Mutating a nanobody against immunity protein Imm1

The target was the immunity protein Imm1 from Micromonosporaceae, possibly a single domain of it. The site lay mostly on strands and neighbouring loops, mixing aromatic, aliphatic and acidic side chains. All structures and binding outcomes here were computed, not measured.

Target sequence: MRAKITWRSDEDGHLVTCEEEFRHALAEAEQDAARLPLIADITVGDGDCLSIGLGRAISVLSYVRASKEPPYLISQGSARVQDSEGVVFHYYGHWSEFPPSAAVRVKDAVEAVRHFCEHGELSSLLTWVEV

Starting nanobody: QVQLQESGGGVVGPGGSLRLACAFSGRTFEFFSMAWFRQTPGEERDFVAAISISGGRTSYGDFVEGRFTITRDNAKNTVNLQMNFLKPEDTADYYCAALLQLGGQYYPQYWGQGTQVTVSS

Predicted complex (target, then binder):
């Protein structure tokens, strides 16, 4: 496991090399997200990045390859989430909106991030939409 | 195979109005914030207006000064720009763009071909 987790503009990020460091970094991010739901970036390897929404019972994941070139991938949920205003998280304080169809349960999103930290791969337990 | 097609441009006198439309072809419209930009020959594209995925938030370039209104219809996959009280300095090619917001950054992923707006005395 070798990943970097970032969610604040004034930090270098959190290096994650084991489960304990992962849980610690995630706990800090969730504490900040309780004040305002936020997006955290998880970077592995050559710069592949998985971003996770934190601070709500739902989350959204987005994936950008190190190349930064399309296609990009976004999570697809079961559409059982009832949110008429869309799904909103703040990236370094900047408002970000996703369609309700992208929402997943936050615990499933966290497991997908753990998988990404461990393997550098997107979890097959979630459905991904190319955008 | 996302494609954007603008329409509604034309020639109008100062103080006049035009309504631009942008049709999005494809299944992923709900994932994009939509925007209008404009460009005069030899210059870079200027931001005109943007609208969030749900339509709940809009933003405008400073030069708009309350004269333009962006709207979207997610059932019809369209975005409109209502332009009122047009001035000669509004003369430009107007481009529709689909903006994907990933990790707080907007990526103008698709562009239309543009529609010309000319405001002449």

Numbering is sequential along each chain and follows no antibody scheme. Mutations always refer to the binder.

Round 1. I53V+Y107W changed CDR2's I53, which lay against target E97, F98 and P99, and CDR3's Y107, which grazed target Y72. The modelled complex was about equally stable, and the start remained the running best. V53 gave up P99 but kept the rest, including a backbone hydrogen bond to E97, while W107 found no lasting partner. Valine seemed to preserve the essential hydrophobic fit.

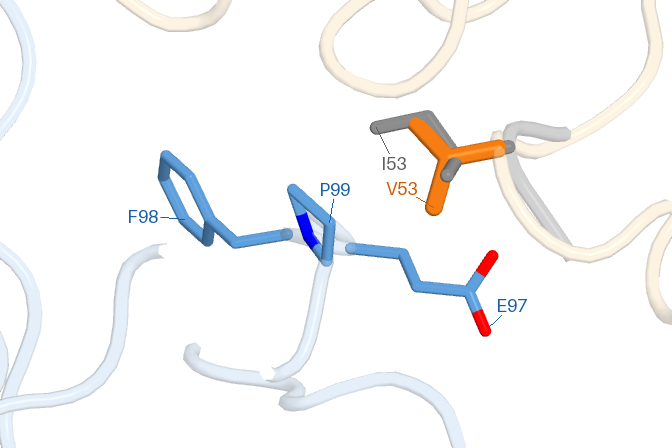
I53V beside target E97, F98 and P99, with the old side chain gray, the new one orange and target residues blue. In every panel, a dashed line is a polar contact in that particular model; only those that persist from model to model count as bonds in the text.

Round 2. F31L+Q101K replaced a CDR1 ring nestled among target I74, P99, V129 and V131, and a CDR3 glutamine hydrogen-bonded to target W95 and S96. Predicted affinity declined sharply, and the pair was dropped. No reliable binding arrangement emerged, so neither mutation could be singled out.

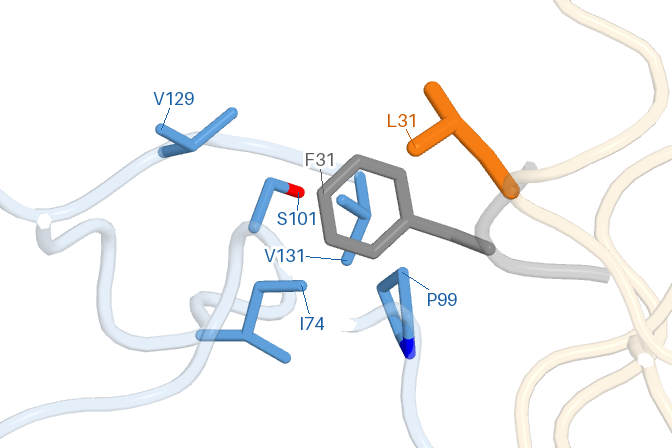
F31L with target I74, P99, V129 and V131.

Round 3. S54Y altered a CDR2 serine that held target E97 through both backbone and side-chain hydrogen bonds. Binding was predicted to loosen, and serine stayed. Y54 rested on target E85, G86, P99 and P100 but made neither bond, suggesting that extra surface could not replace the polar pairing.

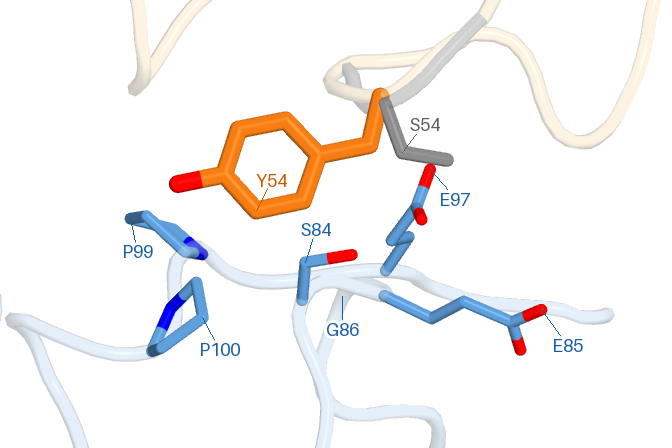
S54Y with target E85, G86, E97, P99 and P100.

Round 4. R57H+G103S changed CDR2's R57, which leaned on target W95, and CDR3's G103, whose backbone bonded to target Y91. The pair improved predicted binding and became the running best. H57 stayed on W95, while S103 only brushed target V64. The binder shifted, bringing its T28 and F32 onto target V131 and its A50 onto W95, although its E30 lost hold of target P99 and S101. The new packing may explain the gain, which belonged to the two mutations jointly.

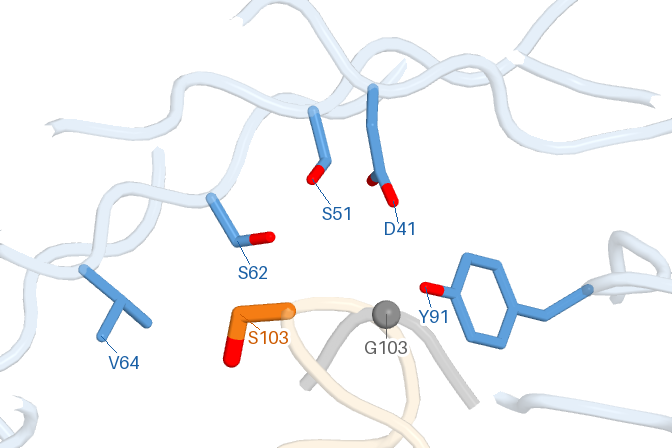
G103S with target D41, S51, S62, V64 and Y91.

Round 5. I53E+S103H replaced the isoleucine on target E97 and F98 and the serine skimming target V64. The computed complex was far less stable, and both were discarded. H103 reached target C49 and Y91, but E53 put a negative charge near E97, and binder A50 and S52 left target W95 as the pose moved. Repulsion was a plausible contributor.

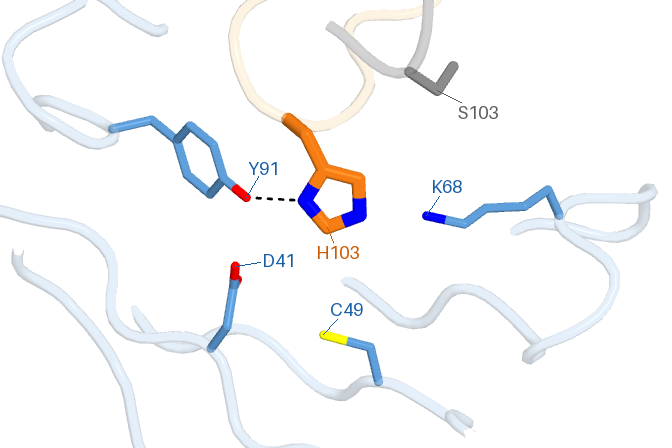
S103H with target C49 and Y91, the old binder overlaid on the new pose.

Round 6. Q101H+L102K changed two CDR3 residues: Q101 now bonded to target S96 and E97, and L102 sat against target I39 and F98. Predicted affinity held roughly steady, leaving the running best unchanged. H101 bonded to target S62 and met Y91 and F98, while K102 bonded to target H94 and lay along W95. The new partners apparently compensated for the old.

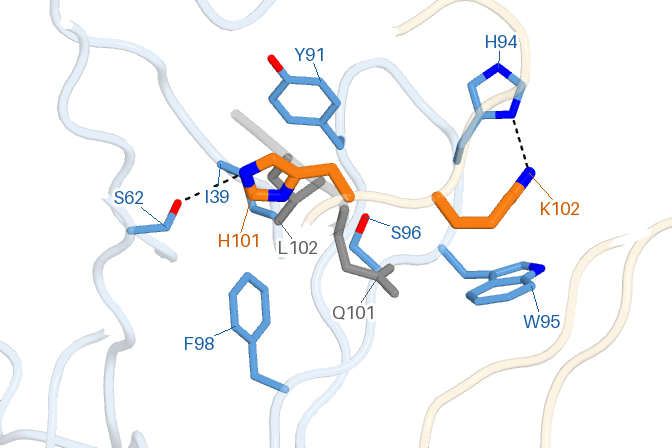
Q101H+L102K with target S62, Y91, H94, W95 and F98.

Round 7. L102I, alone, moved the branch point of the side chain touching target I39 and F98. Much looser binding was predicted, and leucine was retained. I102 settled on target S62, V64 and Y72, and the binder shifted, losing its F32 and A50 contacts. Since lysine had been tolerated alongside Q101H, branching next to the backbone may have mattered more than hydrophobicity.

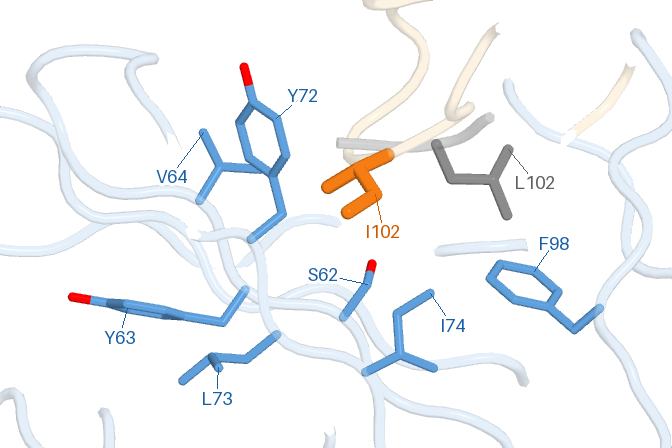
L102I with target S62, V64, Y72 and F98.

Round 8. I53L+Y106T changed the isoleucine on target E97 and F98 and a CDR3 tyrosine just reaching target H94. The pair severely impaired modelled binding and was rejected. L53 kept its contacts and added target P99, whereas T106 had no steady partner. Binder A50 and S59 both lost target W95, which perhaps outweighed the addition.

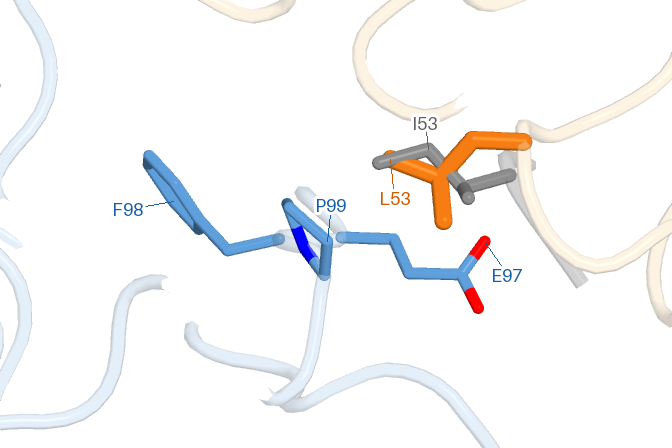
I53L with target E97, F98 and P99.

Round 9. L100I reshaped a CDR3 leucine set among target Y72, I74 and V131. The predicted complex was much less stable, so leucine stayed. I100 missed I74, and binder Y110 lost target P70, Y72 and its hydrogen bond to V131. Leucine's shape probably both filled this hydrophobic patch and helped seat Y110.

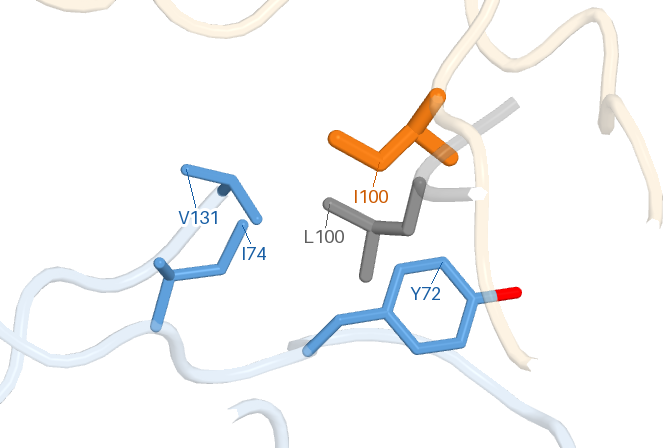
L100I with target Y72, I74 and V131.

Round 10. I53T+L100I altered the isoleucine on target E97 and F98 together with the leucine on target Y72, I74 and V131. Computed affinity fell steeply, and neither was kept. T53 traded its packing for another hydrogen bond to E97, and I100 again missed I74. L100I had been costly alone, so threonine's own effect remained unclear.

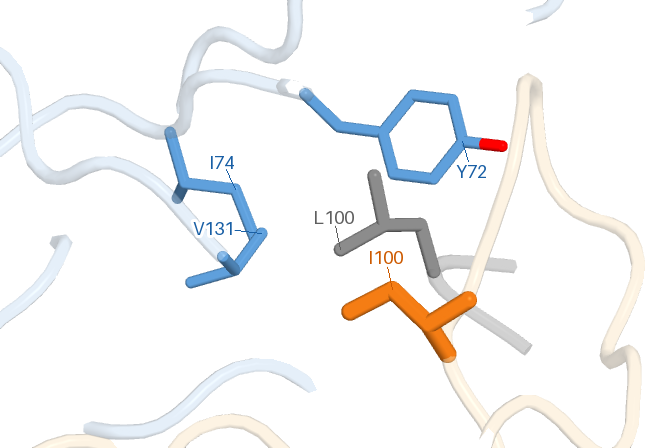
L100I, from the paired variant, with target Y72, I74 and V131.

Round 11. E30F+Q109K replaced CDR1's E30, at the fringe of target P99 and S101, and CDR3's Q109, which lay on target Y72 and bonded to it through the backbone. Far looser binding was predicted, and the pair was set aside. F30 merely grazed P99, and K109 target V131. In the shifted pose, binder F31 lost target I74 and V129, so the pair seemed to unseat established contacts.

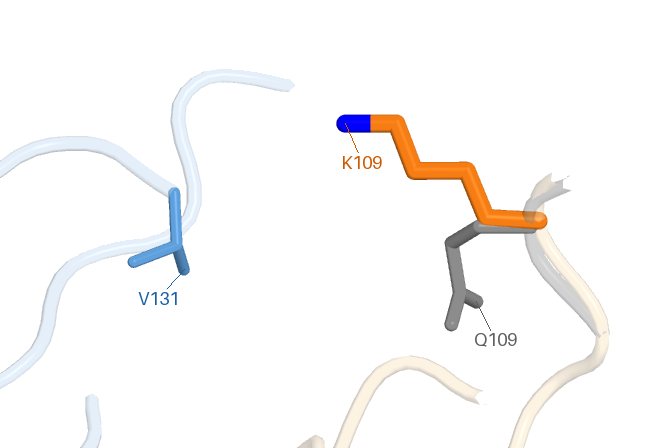
Q109K near target V131, the old binder overlaid on the new pose.

Round 12. S54T+Y106D changed the serine touching target E85 and doubly bonded to E97, and the tyrosine near target H94. The pair greatly weakened predicted binding and was not carried forward. T54 kept only the side-chain bond, D106 found no stable contact, and the binder moved, its A50 and S59 leaving target W95. Either mutation could have been responsible.

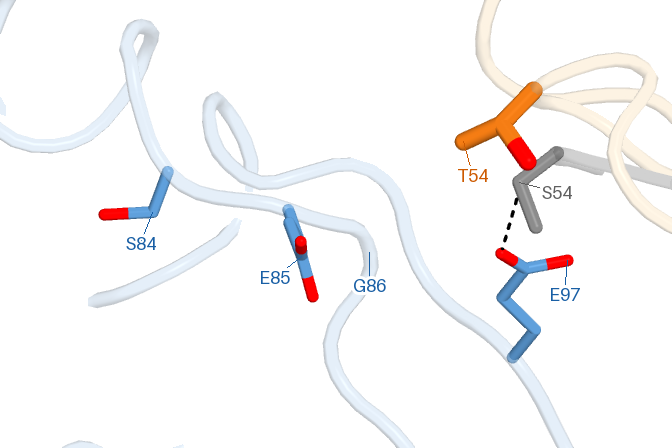
S54T with target S84, E85, G86 and E97.

Round 13. Y106K, by itself, removed the ring that lightly touched target H94. The modelled complex was far less stable, and tyrosine was kept. K106 had no lasting partner, and binder A50 and S59 lost target W95, as in the threonine and aspartate variants. The tyrosine's slight contact hardly explained this; it may have supported the loop conformation.

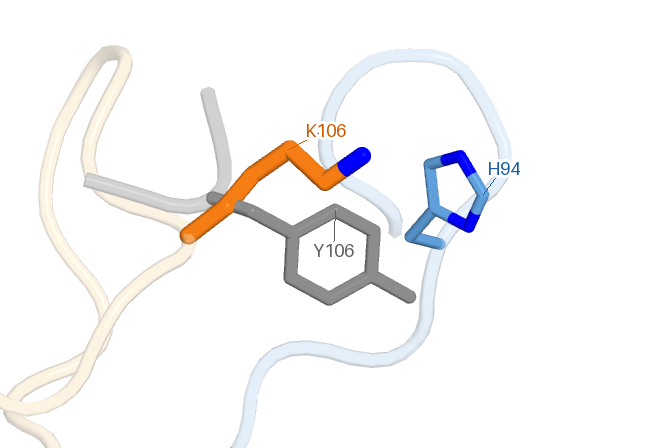
Y106K near target H94.

Round 14. S33T+S54I changed CDR1's S33, which brushed target W95 and E97, and the serine bonded to E97. Predicted affinity dropped markedly, and the running best stood. T33 made no steady contact. I54 met target G86 and E97 and kept the backbone bond, but had no hydroxyl for the second. That loss may have contributed, along with a shift that pulled binder T28 and F32 off target V131.

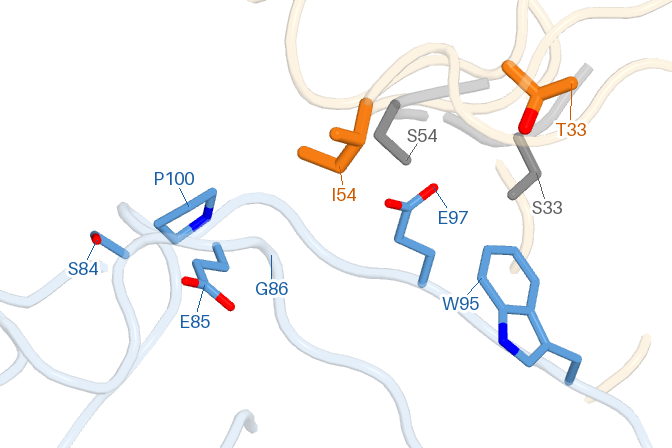
S33T+S54I with target E85, G86, W95 and E97.

Round 15. I53D+Y110M replaced the isoleucine on target E97 and F98, and the CDR3 tyrosine that covered target P70 and Y72 and bonded to the backbone of V131. Binding was computed to be much looser, and both were dropped. D53 lost F98 and placed like charge beside E97, while M110 held nothing consistently. Repulsion and the missing ring were both credible causes.

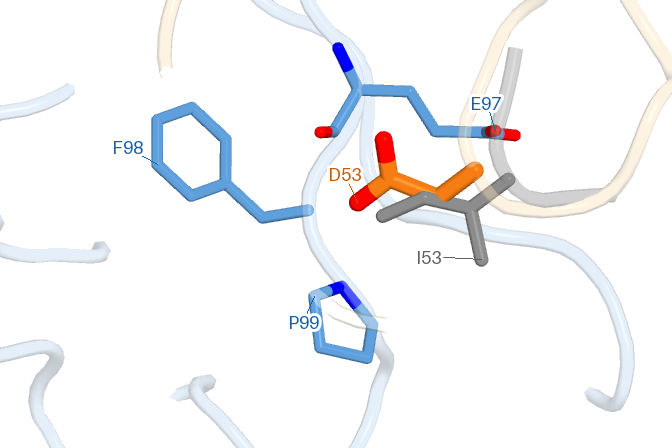
I53D with target E97, F98 and P99.

Round 16. G104Y added a ring to a CDR3 glycine that had scarcely reached target Y91. It improved predicted binding and became the running best. Y104 lay against target H94, probably supplying aromatic packing that glycine could not.

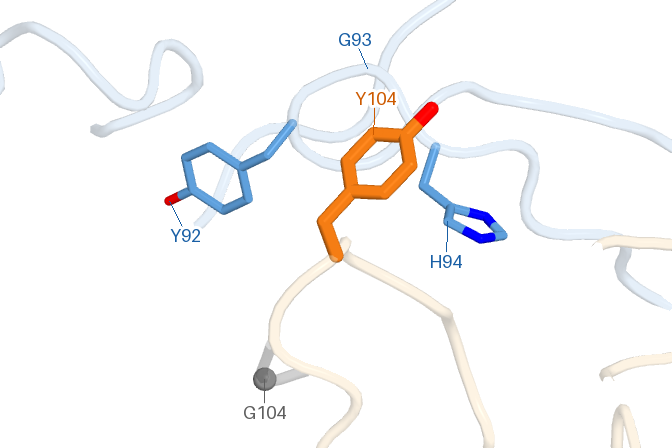
G104Y with target Y92, G93 and H94, the old binder overlaid on the new pose.

Round 17. S59G+Y110H changed a CDR2 serine hydrogen-bonded to target W95 and the tyrosine on target P70, Y72 and V131. The predicted complex was far less stable, and the pair was rejected. G59 only skimmed W95, H110 kept Y72 alone, and binder Y106 lost a hydrogen bond to target H94. Removing two bonding hydroxyls together likely contributed.

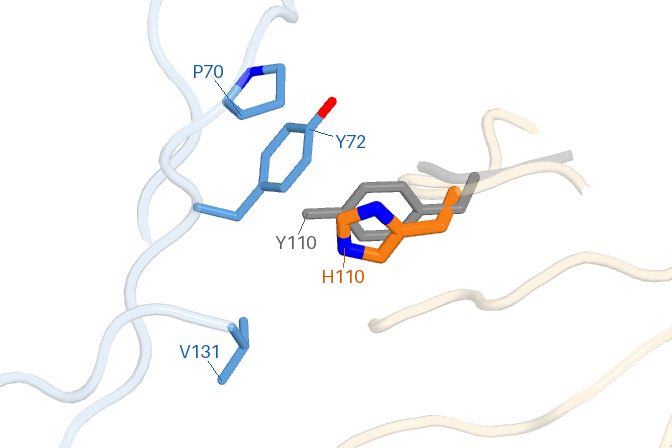
Y110H with target P70, Y72 and V131.

The best design overall was R57H+G103S+G104Y, with a confidently modelled interface and far better predicted binding than the start.

Final nanobody: QVQLQESGGGVVGPGGSLRLACAFSGRTFEFFSMAWFRQTPGEERDFVAAISISGGHTSYGDFVEGRFTITRDNAKNTVNLQMNFLKPEDTADYYCAALLQLSYQYYPQYWGQGTQVTVSS

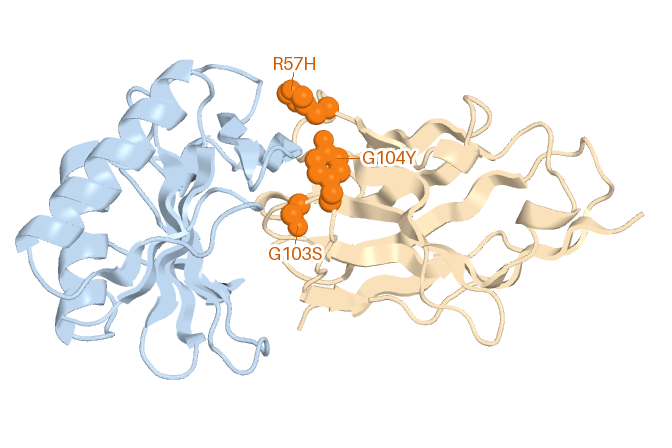
The final complex, with the target pale blue, the binder pale orange and the side chains changed from the start as orange spheres.

The predictions favored hydrophobic cover for target Y72, I74 and V131, supplied by binder F31, L100 and Y110, with leucine preferred over isoleucine at 100. At target E97 they favored a small hydrogen-bonding serine at binder 54 and isoleucine, or possibly valine, at 53. Around target H94 and W95 they favored tyrosines at binder 104 and 106, with A50, H57 and S59 against the tryptophan; H57 was tested only together with S103.

The clearest things to avoid, by these predictions, were isoleucine at binder 100 or 102, tyrosine at 54 and lysine at 106. Acids at 53 and replacements for F31 or Y110 also appeared unfavorable, though only paired mutations tested them.